# AtuA-like ferredoxin-fold domain-containing protein: a nanobody design review

Target, AtuA-like ferredoxin-fold domain-containing protein (archaeal): MDNISIKLSELVHGRSGDKGDKINIALICHKRQWLPLLESVITPELLAKWFKGWSEGPFEVFPVCGVGAVNCLIHNVLQGGGTVSKRIDAQGKAVGQVLLGVEIAIDSKLAKRVGFDPSLL

Starting nanobody, numbered sequentially along the chain: QVQLQESGGGLVQPGGSLRLSCAASGRTGSVLRQGWFRQAPGKGREFVASINTVDGRTDYTDSVKGRFTISRDNAKNTMYLQMNNLKPEDTATYYCARKEGIGNRLGEEDFDHWGQGTQVTVSS

Everything below, structures and outcomes alike, is computed rather than measured: the binding predictions come from a model's own scoring of each interface.

## T28R with S30N

Both mutations fall in CDR1 of the starting design, which is the first template. T28 only grazes the target's A105, while S30 hydrogen-bonds to the target's W50. The variant puts a long, positively charged arginine at 28 and a larger polar asparagine at 30.

The result is a predicted loss, and the template stays as it is. The model finds no reliable placement for either new side chain, so there are no new contacts to read. One plausible reason is size: both replacements are bulkier than what they replace, in a part of CDR1 that lies close to the target.

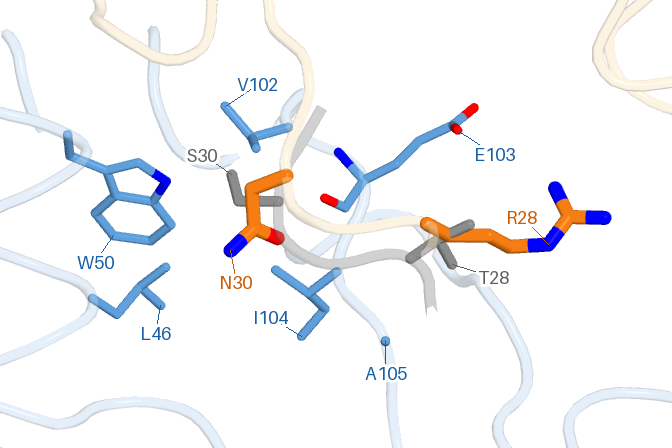
T28R and S30N in CDR1, with the old side chains gray, the new ones orange, and the target's L46, W50, V102, E103, I104 and A105 blue. Dashes in these pictures mark polar contacts in a single prediction; the text follows the consensus of the predictions, so the two can differ.

## G29D with I102S

G29, in CDR1, lightly touches the target's E103, I104 and A105. I102, in CDR3, does much more: its backbone pairs with the backbone of the target's W50 through a hydrogen bond, and its side chain lies against W50, F51, W54, V95 and V98. The mutations bring a negative charge to 29 and a small polar side chain to 102.

Predicted binding is far weaker, and the template is kept. The new pose is not dependable enough to list contacts. Serine probably fills the greasy surroundings of position 102 poorly, and an aspartate near the target's E103 could add repulsion, but the pair cannot be split into separate effects.

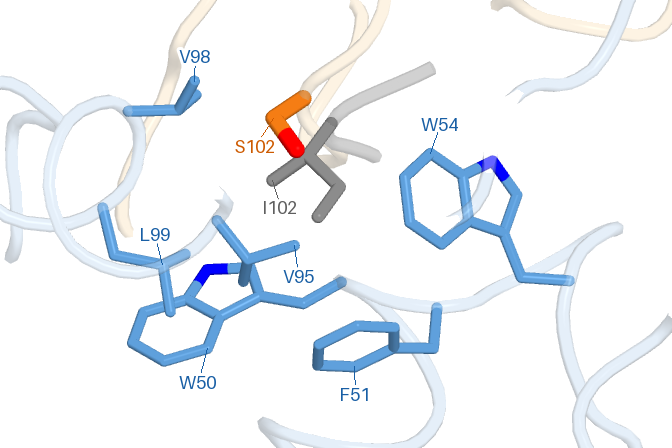
I102S laid onto the earlier design's pose, beside the target's W50, F51, W54, V95, V98 and L99.

## S30N

Here the CDR1 mutation at position 30 stands alone. S30 hydrogen-bonds to the target's W50, and asparagine can also form hydrogen bonds, but it is larger.

Predicted binding is weaker, so the template does not change. The model offers no trustworthy pose for N30. Because nothing else is altered, the loss belongs to this substitution. Being polar is evidently not enough in the prediction; the extra size of asparagine is a likely cause.

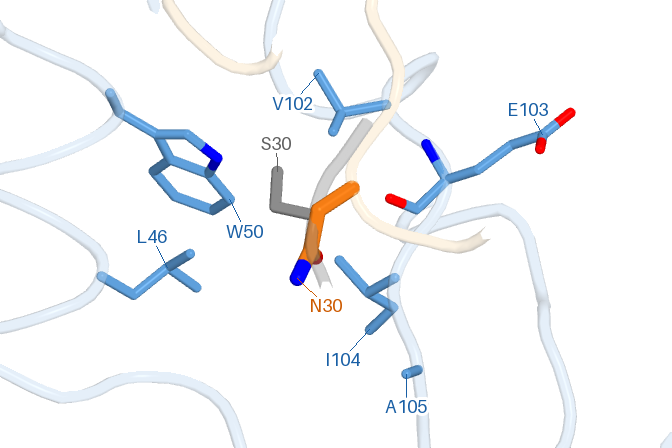
S30N in CDR1, near the target's L46, W50, V102, E103, I104 and A105.

## N52M with T53W

These neighbors sit in CDR2. N52 has no steady contact with the target, whereas T53 rests against the target's E103. The variant makes both side chains larger and more hydrophobic.

This is a predicted loss, and the template remains in place. Neither new residue is placed with confidence. A broad, mostly hydrophobic tryptophan seems a poor match for a charged glutamate, though this variant alone cannot say which of the two mutations matters.

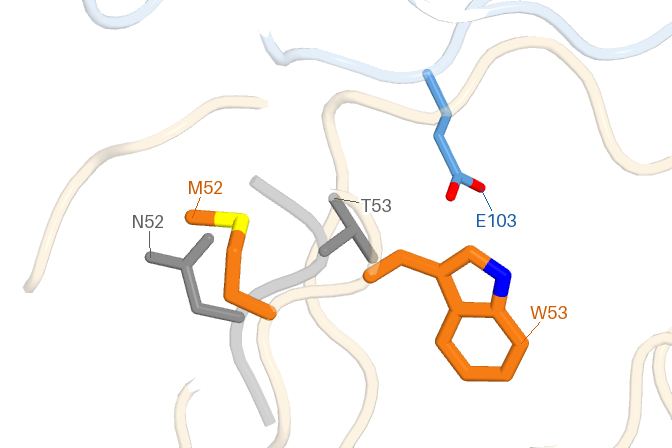
N52M and T53W laid onto the earlier design's pose, with the target's E103.

## T28I with S30R

CDR1 changes at two positions. T28 has slight contact with the target's A105, and S30 holds its hydrogen bond to the target's W50. Isoleucine makes position 28 hydrophobic, and arginine gives position 30 a long, charged side chain.

Predicted binding drops by a large margin, and the template carries on unchanged. No firm pose emerges for the new residues. Arginine is much larger than serine, so crowding at position 30 is a reasonable suspicion, but the isoleucine may contribute too.

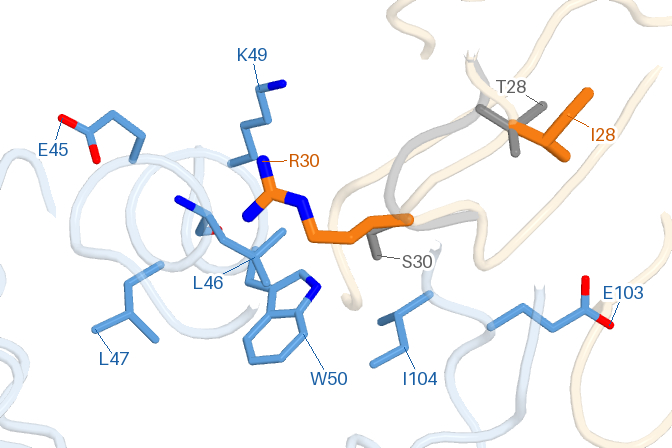
T28I and S30R laid onto the earlier design's pose, around the target's E45, L46, L47, K49, W50, E103 and I104.

## T53W

This variant has the CDR2 tryptophan without any change at N52. In the template, T53 sits against the target's E103 with a small side chain that carries a hydroxyl.

The prediction is again a loss, and the template holds. W53 has no pose worth interpreting. With a single mutation, the cost can be assigned to tryptophan itself, probably because it is too large and too hydrophobic beside the glutamate.

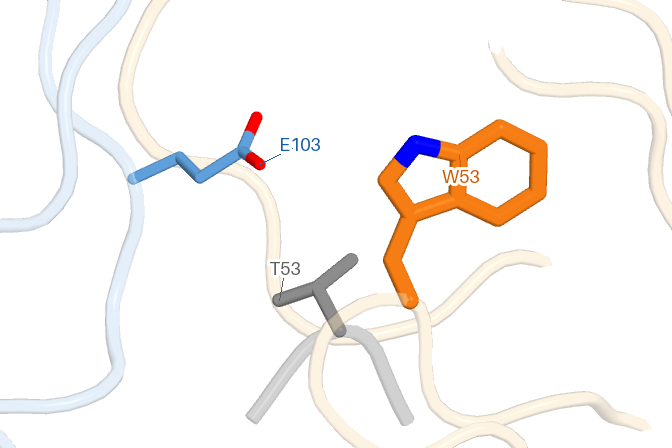
T53W in CDR2, next to the target's E103.

## I102P

I102 in CDR3 contributes in two ways: a backbone-to-backbone hydrogen bond with the target's W50, and hydrophobic contact with W50, F51, W54, V95 and V98. Proline is still nonpolar, but its ring stiffens the backbone.

Predicted binding is much weaker, and the template is retained. The model gives no clear view of how P102 would sit. The substitution is isolated, so the loss is its own. A rigid residue is likely a bad fit where the backbone itself bonds to the target.

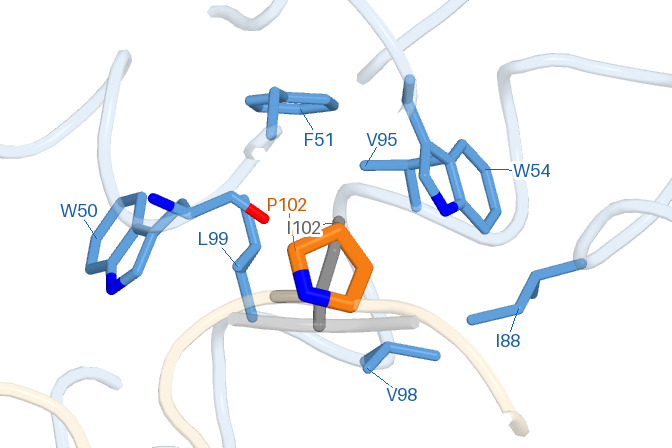
I102P in CDR3, with the target's W50, F51, W54, I88, V95, V98 and L99.

## L32F

L32, in CDR1, makes only slight contact with the target's V102. Phenylalanine keeps the position hydrophobic while adding an aromatic ring.

This is a large predicted gain, and the L32F variant becomes the template. F32 now lies against the target's V98, a helix residue that L32 did not engage. The larger, flat side chain probably covers more of this hydrophobic surface. As the only mutation, it earns the credit.

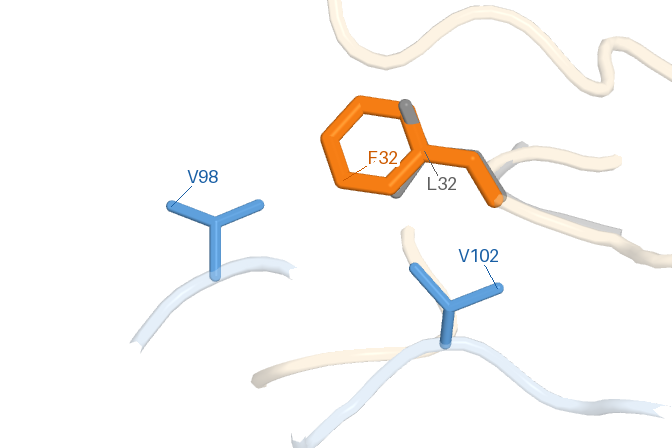
L32F in CDR1, with the target's V98 and V102.

## S30G with I102L

In the new template, S30 hydrogen-bonds to the target's W50 and rests against it. I102 keeps its backbone pairing with W50 and touches F51, W54 and L99. Glycine removes the side chain at 30; leucine at 102 is a hydrophobic residue of the same size but a different shape.

Predicted binding is weaker, and the L32F template stays. G30 bonds through its backbone to the target's W50 and E103, and L102 keeps the backbone pairing while lying against W50 and F51. F32 gains contact with W50 and L99, and the binder's N74 gains a hydrogen bond to E103. Against that, V31 loses its backbone pairing with E103, and T53 loses hydrogen bonds to K7 and G101. Those losses may outweigh the gains, but the two mutations cannot be separated.

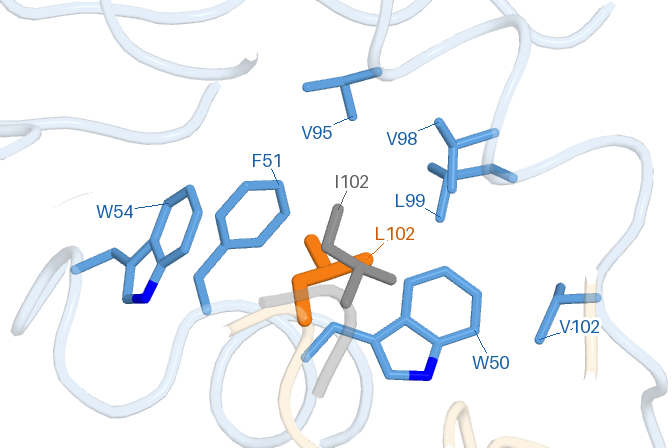
I102L in CDR3, surrounded by the target's W50, F51, W54, V95, V98, L99 and V102.

## G29V with G103S

Two glycines gain side chains. G29, in CDR1, brushes the target's E103, I104 and A105; G103, in CDR3, brushes W54. Valine is hydrophobic, and serine is small and polar.

Predicted binding is stronger, and this variant is the new template. V29 forms a backbone-to-backbone hydrogen bond with the target's A105, and S103 settles against W54. Replacing flexible glycines may help hold both loops in place, although the gain belongs to the pair rather than to either mutation.

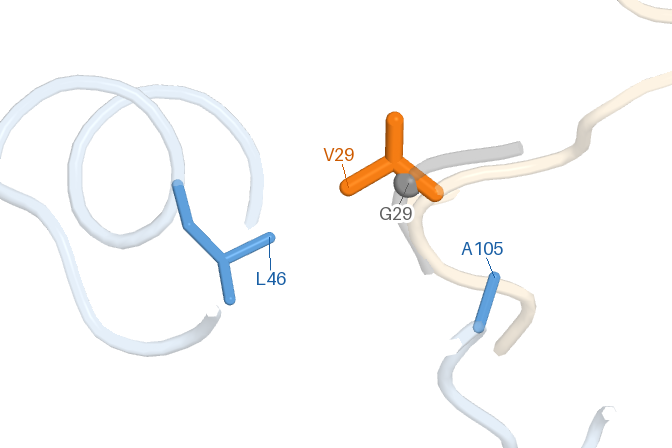
G29V in CDR1, with the target's L46 and A105.

## E100Y with S103V

Both mutations are in CDR3. E100 makes a salt bridge with the target's K49 and lies along it, while S103 rests against W54. Tyrosine gives up the negative charge for an aromatic ring, and valine replaces a polar side chain with a hydrophobic one.

The prediction is essentially level, so the template is not replaced. Y100 still lies against K49 but without the salt bridge, and V103 has only faint contact with W50 and K52. I102 also loses its contact with W50, while S30 gains a hydrogen bond to the backbone of E103. These changes may roughly cancel, but the contacts do not settle it.

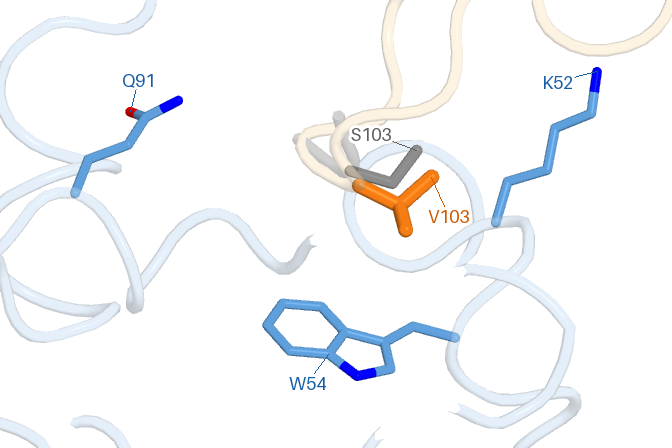
S103V in CDR3, with the target's K52, W54 and Q91.

## T28N with V31L

In CDR1, T28 has slight contact with the target's A105, and V31 pairs through its backbone with the backbone of E103. Asparagine adds polarity at 28, and leucine lengthens the hydrophobic side chain at 31.

This is a predicted gain, and the variant takes over as the template. The two positions keep the same direct contacts as before. Elsewhere, the binder's R27 comes to rest against the target's I4 and its R105 against T83, while F32 gives up contact with V102. The mutations may favor a better loop arrangement, but the contacts show neither how nor which one is responsible.

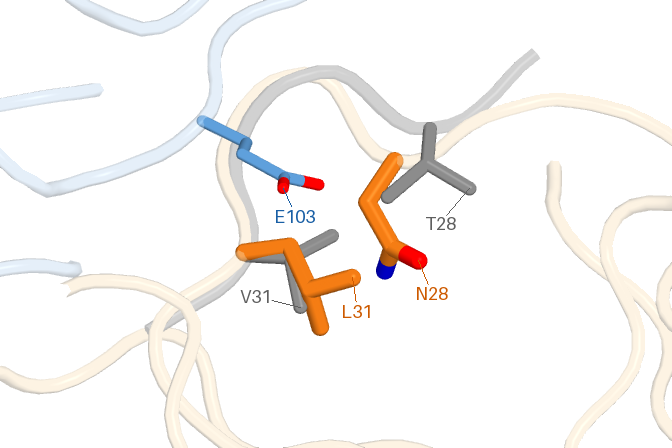
T28N and V31L in CDR1, near the target's E103.

## S30G with I102L, on the new template

The earlier pair now meets a template carrying F32, V29, S103, N28 and L31. S30 hydrogen-bonds to the target's W50; I102 pairs with W50 through its backbone and lies against W50, F51 and L99.

The predicted loss is large, and the template stands. G30 has only light contact with the target's L46, W50, V102, E103 and I104. L102 keeps the backbone pairing and even adds contact with W54. T53 loses its hydrogen bonds to K7 and G101, and V54 loses its own to K7, though it gains contact with V102. The missing serine hydroxyl is a likely part of the cost, but not a proven one.

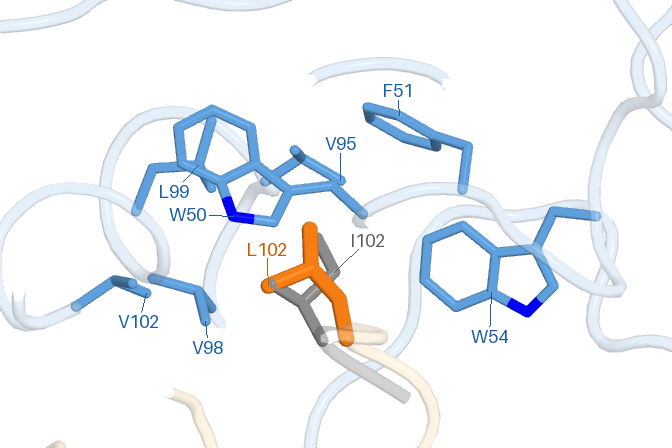
I102L in CDR3 on the later template, with the target's W50, F51, W54, V95, V98, L99 and V102.

## L31K with F32V

These CDR1 neighbors do different work: L31 pairs through its backbone with the target's E103, and F32 lies against V98. Lysine brings a positive charge close to E103, while valine is smaller than phenylalanine and has no ring.

Predicted binding is weaker, and the template is unchanged. K31 keeps the backbone pairing and adds a salt bridge to E103, yet V32 exchanges V98 for V102. R27 loses I4, R105 loses T83, and T53 loses its hydrogen bond to the backbone of G101. Losing the aromatic ring may cost more than the new charge pair returns, but the variant does not isolate either effect.

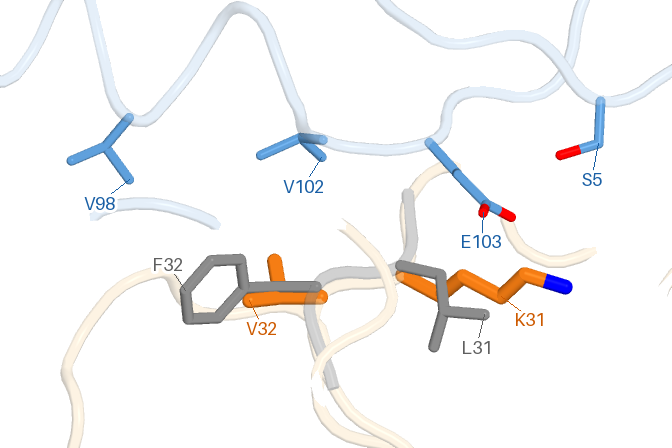
L31K and F32V in CDR1, with the target's S5, V98, V102 and E103.

## S30G with E109P

S30 hydrogen-bonds to the target's W50 from CDR1, and E109 uses its backbone to hydrogen-bond to K52 from CDR3. Glycine removes one side chain; proline stiffens the other loop.

Predicted binding is far weaker, so the template is kept. G30 touches the target's L46, W50 and E103 only lightly, and P109 has just a trace of contact with K52. V29 gains contact with L46, which does not make up the difference. Two hydrogen bonds vanish together, a likely cause that cannot be divided between the mutations.

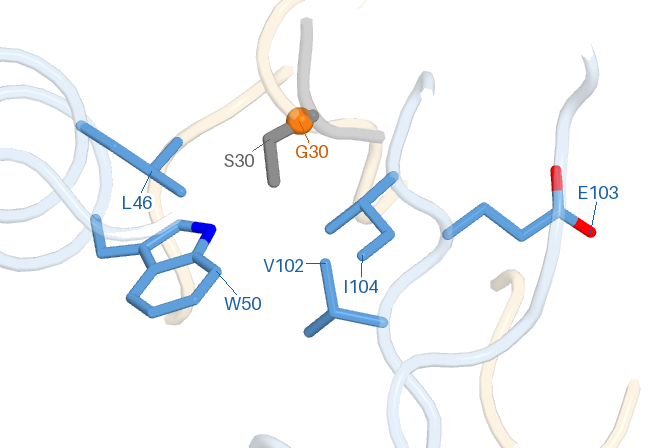
S30G in CDR1, near the target's L46, W50, V102, E103 and I104.

## The best design

The best design overall is the T28N with V31L variant, which also carries L32F, G29V and G103S. Its predicted binding is far stronger than that of the starting nanobody, and its modelled interface is confident.

Best nanobody: QVQLQESGGGLVQPGGSLRLSCAASGRNVSLFRQGWFRQAPGKGREFVASINTVDGRTDYTDSVKGRFTISRDNAKNTMYLQMNNLKPEDTATYYCARKEGISNRLGEEDFDHWGQGTQVTVSS

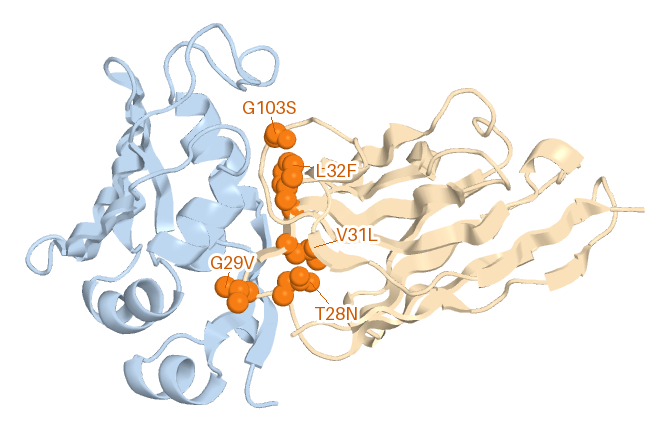
The whole final complex, with the target pale blue, the binder pale orange, and the side chains that differ from the start shown as orange spheres.

## What this target wants from a binder

The predictions favor a hydrophobic anchor in CDR3 and a closely fitted CDR1. At binder position 102, isoleucine suits the surface formed by the target's W50, F51 and L99, while its backbone pairs with W50. Proline there is costly on its own. Serine and leucine appear only in losing pairs, so the case against them is less certain.

At position 32, the aromatic ring of phenylalanine is the clearest improvement, placed against the target's V98. Valine there belongs to a losing pair. Position 30 favors serine, small and able to hydrogen-bond to W50: asparagine alone is worse, and arginine and glycine both occur in losing pairs. Position 53 favors threonine beside E103, with tryptophan a poor choice even by itself.

Other preferences are softer. Valine at 29 and serine at 103 are favored together, as are asparagine at 28 and leucine at 31. Lysine at 31 gains a salt bridge to E103 within a losing pair, so an added charge contact is no guarantee of a better prediction. Glutamate at 100 pairs with K49, but exchanging it for tyrosine alongside S103V leaves the prediction level, so that salt bridge may not be essential. At 109, the backbone bond to K52 seems worth keeping, and proline is best avoided, though it was seen only together with S30G.

The binder's R72, which pairs with the target's E103, and D112, which pairs with K52, never change here. Their contacts look useful, but their importance is untested.